Biochemist: The target is a DUF35 domain-containing protein from Verrucomicrobiota, possibly just one domain of it: MSAPEEPTNNRLKQAEKITSHPEQYKVCEACGSIVVTRAVTCPSCHGYRFDASSFRVVSQAKDLAMRAAHSVLASDLM

The starting design is an antibody Fv, with each chain numbered sequentially: VH: QVQLVQSGAEVKKPGASVKVSCKASGYTFTSSYMHWVRQAPGQRLEWMGDIKASTGETGYNQKFKGRVTITRDTSASTAYMELSSLRSEDTAVYYCARLRFYYDGSWGQGTLVTVSS VL: DIVMTQSPLSLPVTPGEPASISCRSRQSLLSDNGNNVLAWYLQKPGQSPQLLIYKGSNRKSGVPDRFSGSGSGTDFTLKISRVEAEDVGVYYCFQMLGGISTFGGGTKLEIK

Predicted structure:
């Protein structure tokens, strides 16, 4: 009877960093990785299409923080 | 919430051009890409190209070889697709779409373009 | 272009029975982080396409859990555990990995 998708402390801190400054990030439209705005291609899937809206960045950061325990690549959060 | 509303059906003669509009609402238009997809009667979906709404940079399916031009007007939150040198095989429903692999993809209602003499 | 091949092209199904649709990519759709850049769409008769599955296996919010996606790299499968009348339409796989996005040829699901 647990909330099996609760984030770890590290994922919560990563999400807070992103949600506090969403203008510094964008979300890959192909795979959902969060990258810094200067990235030209997604390091996870090599796509080039991004959504830079603050709503999408905040929403995605929260979604990734709440996922079941599995690794989040450092490049997803660069 | 997100809505993509396209211009109405068009009937054209071979050799003419058509310009379809797609007005977006419910999201920040300049934050992402808009795509155009067509579907001839009884046929598969066919990706035509896209535009980065903020910059106007485009990508095109080579099949259309310079006959398609995708533009946008950021002040009107509207994307456009123009197809020139129309042929009868260009008769199709043309869609604008936000193609996203997570959370709400959105499609316009489609615009029937009929090319006949 | 990344060529996407679907099978079968037509899939008649008795209501309540399972259905399985295959999509094969000529190139791997697996990204370096282990995510597959592959989506499944359903186009019901007379409607615009709608997203069912993203990243190969993730259901979009609101999609019934009888739909599931599986596979990796070049071979992907969409399964419907128990087909209902509302599931009729054409199913497409779709990729955005390269600069040019492509759809599969479609699979028409029909009630027999």
């Amino acid at each position: 009877m647990s909330a099996p998708e609760e984030p770890t402390n590290n994922r919560l801190k990563q999400a807070e960093k992103i949600t506090s400054h969403p203008e510094q990030y964008k979300v890959c439209e192909a795979c959902g990785s969060i990258v810094v705005t200067r990235a030209v291609t997604c390091p996870s899937c090599h796509g080039y299409r991004f959504d830079a809206s603050s709503f999408r960045v905040v929403s995605q950061a929260k979604d990734l923080a709440m996922r079941a325990a599995h690794s989040v690549l450092a490049s997803d959060l660069m | 919430q997100v809505q993509l509303v396209q211009s109405g059906a068009e009937v054209k003669k071979p050799g003419a051009s058509v310009k379809v509009s797609c007005k977006a609402s419910g999201y920040t238009f300049t934050s992402s890409y808009m795509h155009w997809v067509r579907q001839a009667p009884g046929q598969r979906l066919e990706w035509m190209g896209d535009i980065k709404a903020s910059t106007g940079e485009t990508g095109y399916n080579q099949k259309f070889k310079g006959r398609v031009t995708i533009t946008r007007d950021t002040s009107a939150s509207t994307a456009y697709m123009e197809l020139s040198s129309l042929r009868s095989e260009d008769t199709a429903v043309y869609y604008c779409a936000r193609l996203r692999f997570y959370y709400d993809g959105s499609w316009g209602q489609g615009t029937l373009v009929t090319v006949s003499s | 272009d990344i060529v996407m091949t679907q099978s079968p092209l037509s899939l008649p199904v008795t209501p309540g029975e399972p259905a399985s649709i295959s999509c094969r990519s000529r190139q791997s759709l697996l990204s370096d982080n282990g995510n597959n850049v592959l989506a499944w769409y359903l186009q019901k008769p007379g409607q615009s396409p709608q997203l069912l599955i993203y990243k190969g296996s993730n259901r979009k919010s609101g999609v019934p859990d009888r739909f599931s996606g599986s596979g990796s790299g070049t071979d992907f499968t969409l399964k419907i555990s128990r087909v209902e009348a509302e599931d009729v339409g054409v199913y497409y796989c779709f990729q955005m990995l390269g600069g040019i996005s492509t759809f599969g040829g479609g699979t028409k699901l029909e009630i027999k």

Where does it sit?

Structural biologist: Mostly on the target's loops around E29 to C31 and S44 to S53. Heavy D50 forms a salt bridge with target R49, while heavy R98 and R100 pair with target D51. In CDR-H3, heavy F101 and Y102 lie around target E29, and the light chain's CDR-L1 covers target S44 and C45. Every structure and outcome here is computed, judged at a predicted interface rather than measured.

Biochemist: What happens with heavy S31->N, light M96->E and light G99->N together?

Structural biologist: That variant is less likely to bind, by the model. In the start, heavy S31 in CDR-H1 hydrogen-bonds to target D51 and A52. In CDR-L3, light M96 grazes target R49, and the light G99 backbone bonds to target Y48 and R49. The variant has no reliable placement, so no single edit can be blamed.

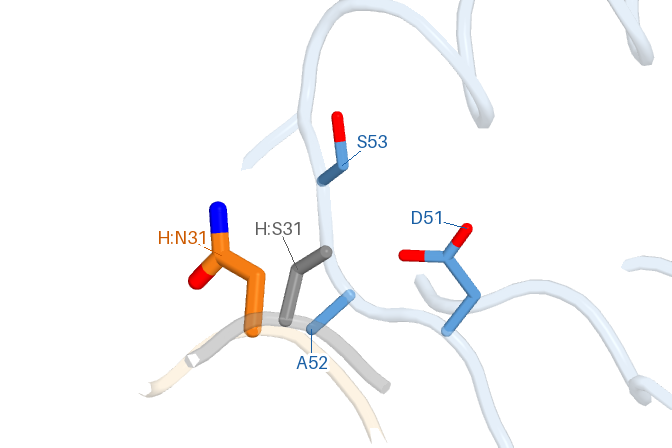
Heavy S31->N beside target D51, A52 and S53, with the old side chain gray, the new one orange and target residues blue. Throughout, dashed lines are the polar contacts of just the one model drawn; a bond that most other predictions lack is treated as absent in the text.

Biochemist: And light G98->Q, in CDR-L3?

Structural biologist: Predicted binding is essentially unchanged, so the start remains the running best. Glycine hardly reaches the target, whereas glutamine rests against target H46. However, light G99 loses its bond to target Y48, and the two effects may cancel.

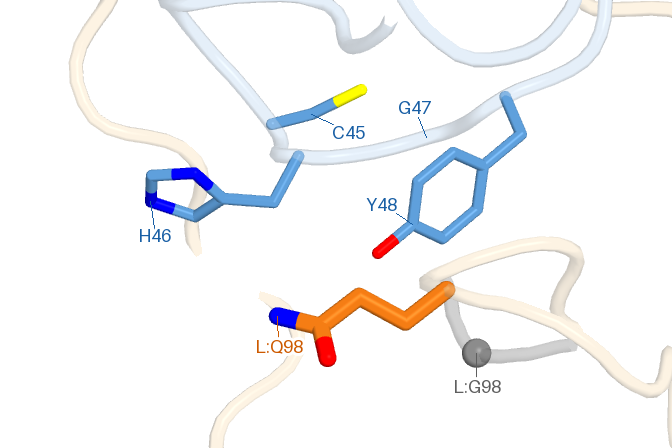
Light G98->Q near target H46 and Y48.

Biochemist: What about heavy L99->N, Y102->W and Y103->T, with light N33->Y?

Structural biologist: The model makes binding less likely. Heavy L99 only brushes target E29, but the others have clear roles: heavy Y102 lies on target V27, E29 and G32, heavy Y103 on target R56, and light N33 bonds to target D76. The variant's pose is too uncertain to show what replaces those contacts.

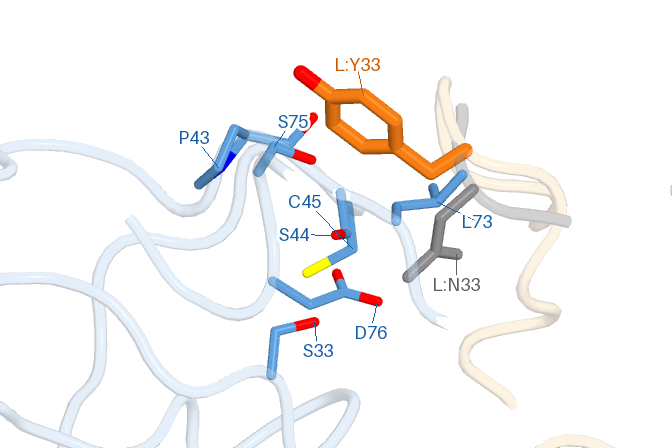
Light N33->Y, overlaid on the earlier pose, near target S44, L73 and D76.

Biochemist: Heavy F101->K by itself?

Structural biologist: It is far less likely to bind, by the model, and finds no convincing pose. The phenylalanine sits against target A30 while its backbone bonds to target E29. Lysine could in principle keep that bond, so I infer that a charge is unwelcome against this small nonpolar patch.

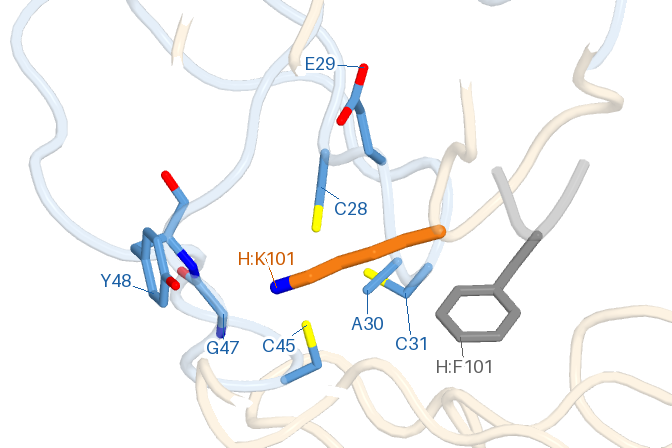
Heavy F101->K, overlaid on the earlier pose, near target E29 and A30.

Biochemist: And its neighbour, heavy Y102->R?

Structural biologist: Weaker binding is predicted. Tyrosine spreads its ring over target V27, E29 and G32. The arginine variant cannot be placed with confidence, but it gives up that ring and may bring a positive charge close to target R56.

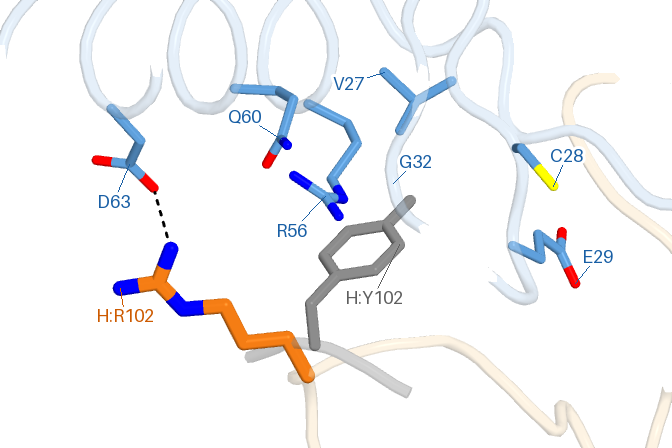
Heavy Y102->R among target V27, E29, G32 and R56.

Biochemist: What does light S101->L do in CDR-L3?

Structural biologist: It is predicted to bind more tightly and becomes the running best. Serine hydrogen-bonds to target R49, and leucine leans against that residue instead. Arginine has a long hydrocarbon stem, and covering it may be worth more than the bond. The gain comes despite lost contacts between heavy Y102 and target G32, and between light G99 and target Y48.

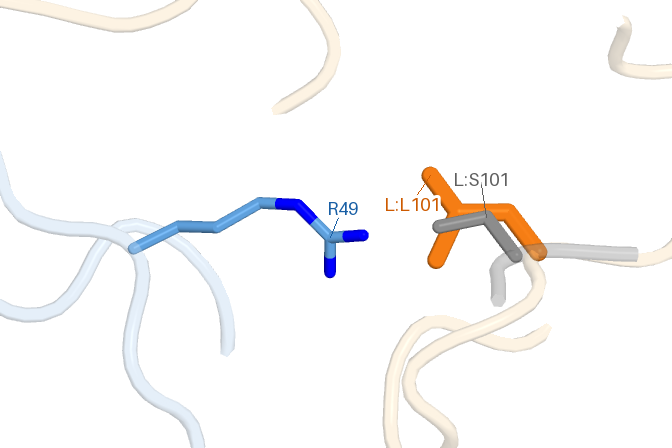
Light S101->L beside target R49.

Biochemist: On that background, heavy D50->Y and R100->K with light S31->N?

Structural biologist: The complex is predicted to be strongly destabilized. In the running best, heavy D50 in CDR-H2 pairs with target R49, heavy R100 with target E29 and D51, and light S31 touches target C45. Tyrosine cannot form a salt bridge, and lysine bridges two acids less readily than arginine. Without a trustworthy pose, these are only suspicions.

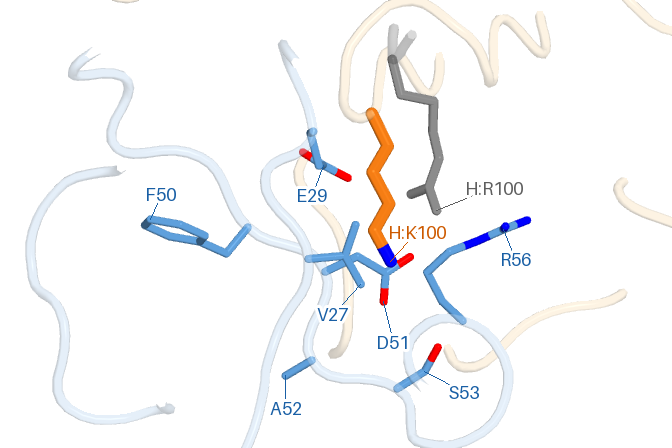
Heavy R100->K, overlaid on the earlier pose, near target E29, D51 and R56.

Biochemist: How about light S31->H alone?

Structural biologist: By the model, binding becomes far less likely. This CDR-L1 serine fits against target C45. No dependable pose emerges with histidine, and my inference is that its ring needs more room than the loop allows.

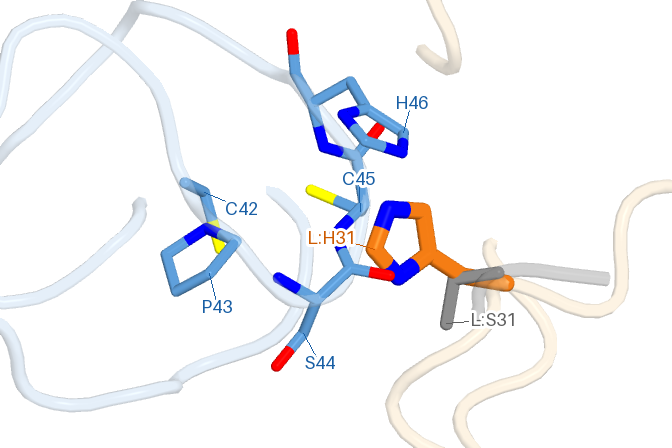
Light S31->H, overlaid on the earlier pose, near target S44 and C45.

Biochemist: Take heavy L99->N, F101->L and Y102->E, plus light M96->W.

Structural biologist: That is predicted to bind much more weakly. In the running best, heavy F101 covers target A30 to G32, heavy Y102 meets target R56, and light M96 touches target E29 and A30. The edits remove two rings and add bulk and an acid near target E29, but the placement is too unsure to separate their effects.

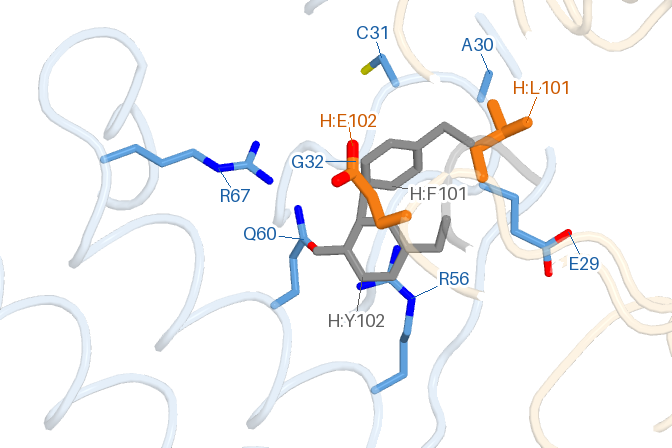
Heavy Y102->E and F101->L near target E29, A30, G32 and R56.

Biochemist: And heavy Y102->M?

Structural biologist: The prediction is a less stable complex. Methionine lies against target C31 and G32, leaving target R56 to heavy Y103. Farther off, heavy S31 and S32 lose their hold on target D51. With arginine also faring worse, this suggests that a flexible chain is a poor substitute for the ring.

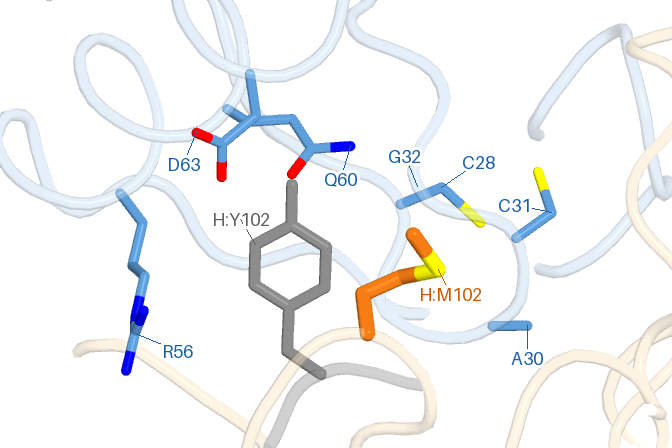
Heavy Y102->M near target C31, G32 and R56.

Biochemist: What of heavy T58->A and Y102->F, with light K55->W?

Structural biologist: This variant is predicted to stabilize the complex and takes over as the running best. Heavy F102 keeps target R56 and also covers V27, E29 and G32. In CDR-L2, light K55 sits near target R67, a like charge. Tryptophan removes that repulsion, bonds to the target A30 backbone and lies over C31 and G32. Heavy 58 has no lasting contact either way. The rings are the plausible contributors, though neither is isolated.

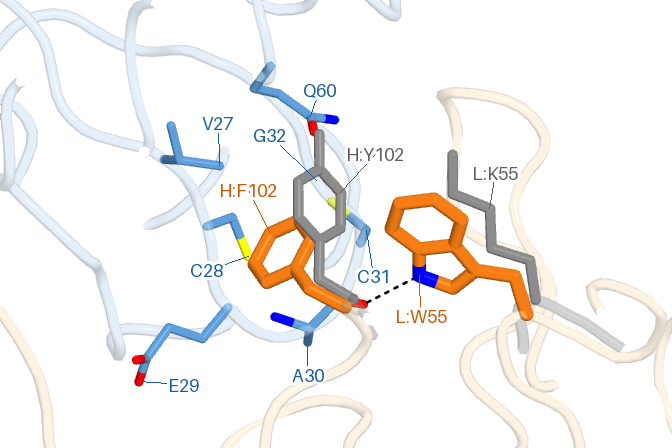
Heavy Y102->F and light K55->W around target V27, E29, A30, C31 and G32.

Biochemist: Then heavy D50->S and F102->S, with light N33->I?

Structural biologist: Predicted binding is far weaker. Heavy S50 forfeits the salt bridge to target R49, and heavy S102 trades broad ring contact for a hydrogen bond to target R56. Light I33 finds target D76 and R67 but drops asparagine's bonds to target C31 and S33. The salt bridges from heavy R100 to target E29 and heavy D104 to target R56 also vanish. A few new hydrogen bonds apparently cannot compensate.

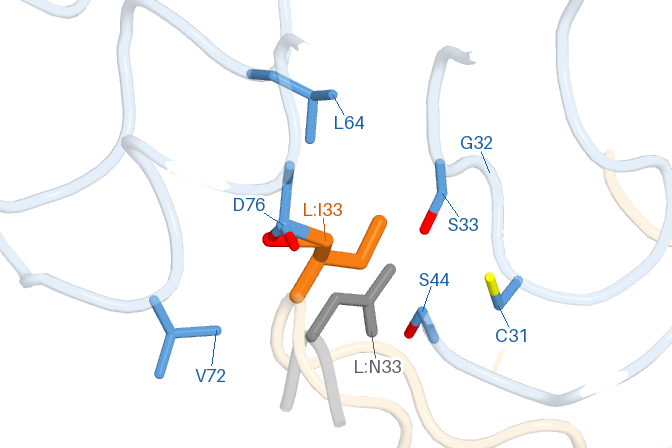
Light N33->I near target C31, S33, S44 and D76.

Biochemist: How do heavy D50->E, light D32->N and light L101->I fare?

Structural biologist: Tighter binding is predicted, and all three carry forward. The longer heavy E50 keeps the salt bridge to target R49 while also touching and hydrogen-bonding to target Y48. Light I101 rests on target R49, which leucine now only skims. Light N32 keeps aspartate's contacts with target S44. Better enclosure of target Y48 and R49 may explain the shared gain.

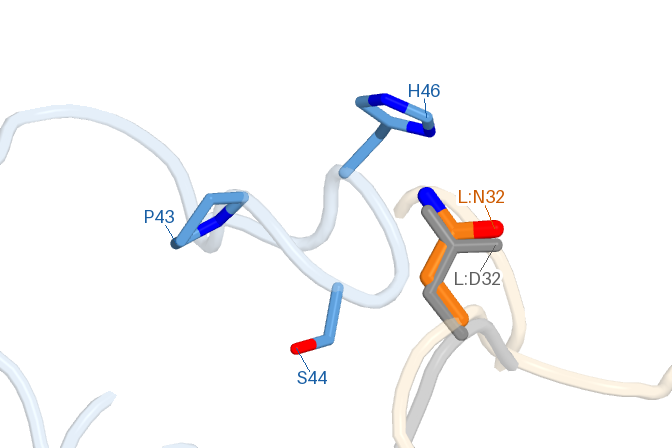
Light D32->N beside target P43, S44 and H46.

Biochemist: And heavy K52->N, F101->L and Y103->T, with light L97->I?

Structural biologist: The model rates this more likely to bind, making it the running best. Heavy L101 preserves the backbone bond to target E29 and the contact with A30, so that spot does not require a ring. Heavy N52 and T103 make no steady contact, and light I97 eases off target C45. Elsewhere, heavy F102 reaches target Q60, and light S31 gains target C31 and a bond to the S44 backbone. The benefit may be indirect, since the edited residues' own contacts don't explain it.

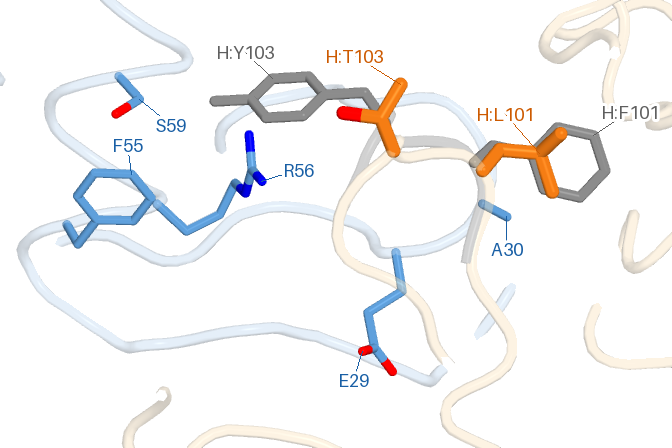
Heavy F101->L and Y103->T near target E29, A30 and R56.

Biochemist: What happens with heavy H35->Q and F102->Q, plus light M96->I?

Structural biologist: They are predicted to destabilize the complex greatly. Heavy Q102 bonds to target R56 and Q60 but abandons the ring's contacts with V27, E29 and G32. Heavy Q35 in CDR-H1 and light I96 both withdraw from target R49, and heavy D104 loses its salt bridge to target R56. Again, new polar bonds seem not to repay lost packing.

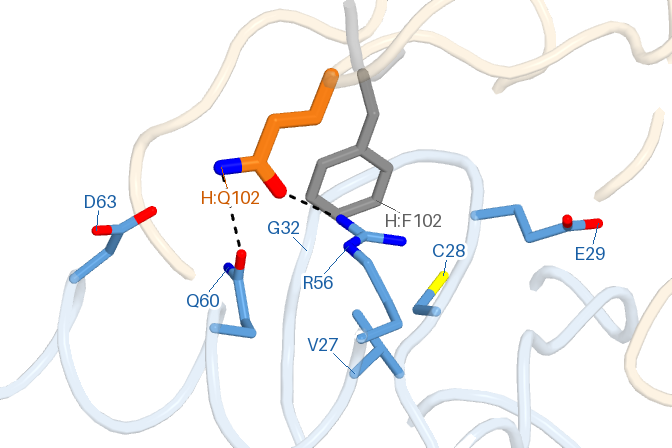
Heavy F102->Q among target V27, E29, G32, R56 and Q60.

Biochemist: Suppose we restore starting residues with heavy E50->D, L101->F and F102->Y, and light W55->K?

Structural biologist: That is predicted to bind more weakly. Heavy D50 keeps target R49 but loses Y48, and light K55 gives up target A30 to G32. Heavy F101 spreads onto target C31 and G32, while heavy Y102 bonds to target Q60 but leaves E29 and G32. This supports the newer residues as a group.

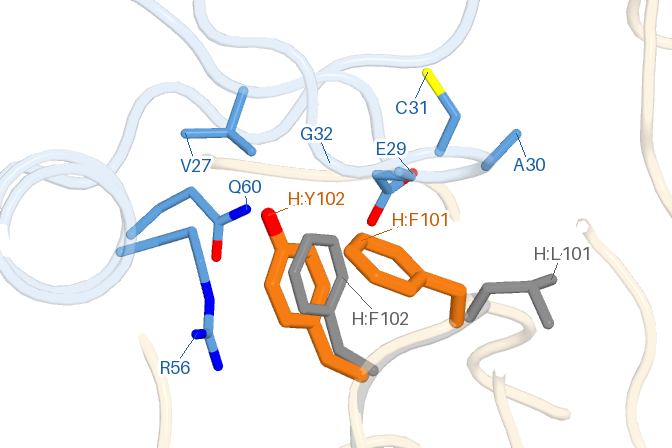
Heavy F102->Y and L101->F near target V27, A30, G32, R56 and Q60.

Biochemist: What about heavy S31->T, light S31->T and light W55->V?

Structural biologist: By the model, the variant is less likely to bind. Each threonine stays on the target but loses a serine hydrogen bond, the heavy one to target D51 and the light one to the target S44 backbone. Light V55 appears too short to reach target A30 to G32, and light N33 shifts from target C31 to D76.

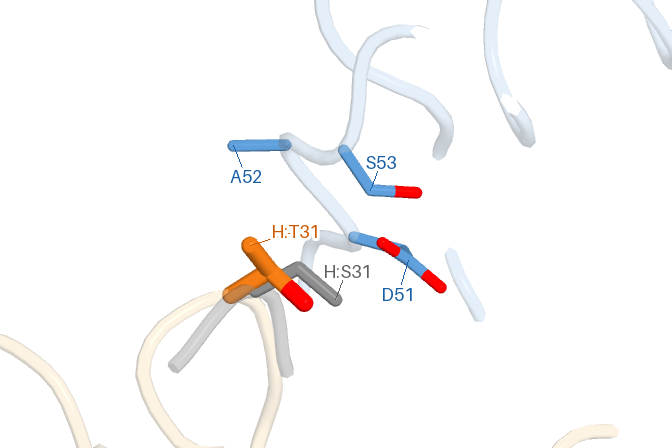
Heavy S31->T beside target D51, A52 and S53.

Biochemist: And heavy S32->L and E50->K, with light S31->Y and G99->F?

Structural biologist: Much weaker binding is predicted, with no credible pose. Heavy S32 has only glancing contacts, but heavy K50 would put a positive charge where glutamate pairs with target R49. Large rings also replace light S31, tucked against target C31 and C45, and light G99, whose backbone bonds to target R49. Repulsion and crowding are both plausible.

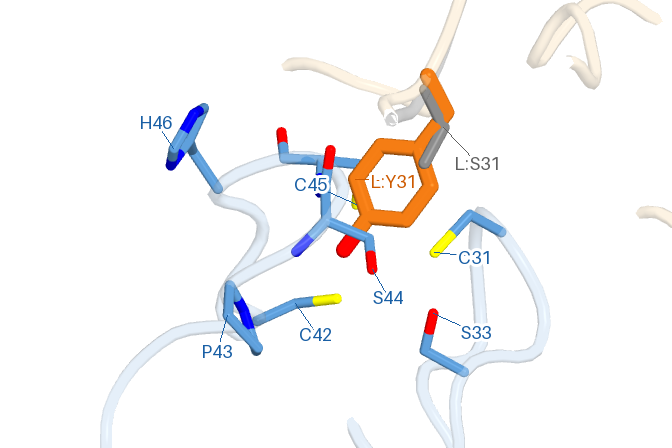
Light S31->Y, overlaid on the earlier pose, near target C31, S44 and C45.

Biochemist: Which design comes out best overall?

Structural biologist: The one carrying heavy E50, N52, A58, L101, F102 and T103, with light N32, W55, I97 and I101. It is predicted to bind far more tightly than the start, with a confidently modelled interface: VH: QVQLVQSGAEVKKPGASVKVSCKASGYTFTSSYMHWVRQAPGQRLEWMGEINASTGEAGYNQKFKGRVTITRDTSASTAYMELSSLRSEDTAVYYCARLRLFTDGSWGQGTLVTVSS VL: DIVMTQSPLSLPVTPGEPASISCRSRQSLLSNNGNNVLAWYLQKPGQSPQLLIYWGSNRKSGVPDRFSGSGSGTDFTLKISRVEAEDVGVYYCFQMIGGIITFGGGTKLEIK

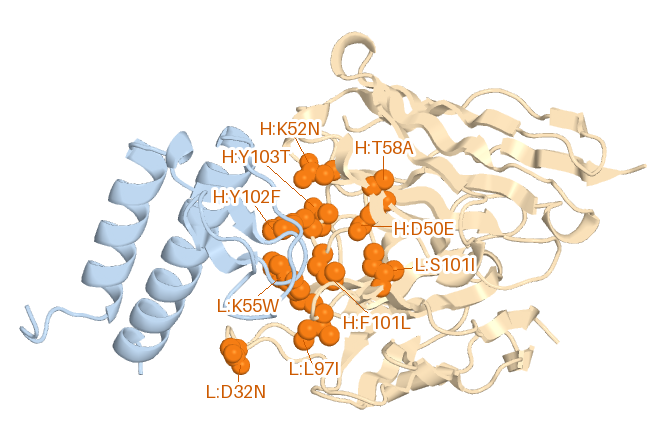
The final complex, with the target pale blue, the binder pale orange and side chains that differ from the start as orange spheres.

Biochemist: So what does this target want from a binder?

Structural biologist: The predictions favor an acid at heavy 50 facing target R49, with glutamate also reaching Y48. Heavy Y33 and H35, light M96 and a branched hydrophobic residue at light 101 enclose that arginine. Heavy R98 and R100 meet target D51, R100 also pairs with target E29, and heavy D104 pairs with target R56.

Around target V27 to G32, they favor leucine or phenylalanine at heavy 101, phenylalanine at heavy 102 and tryptophan at light 55. Small or polar residues suit the close loop contacts: serine at position 31 of both chains, asparagine at light 33 and glycine at light 99.

They disfavor lysine at heavy 101, flexible replacements for the ring at heavy 102, and bulk at light 31. Every variant lacking the acid at heavy 50 also fares far worse, though that preference, like several others, rests on edits made in combination.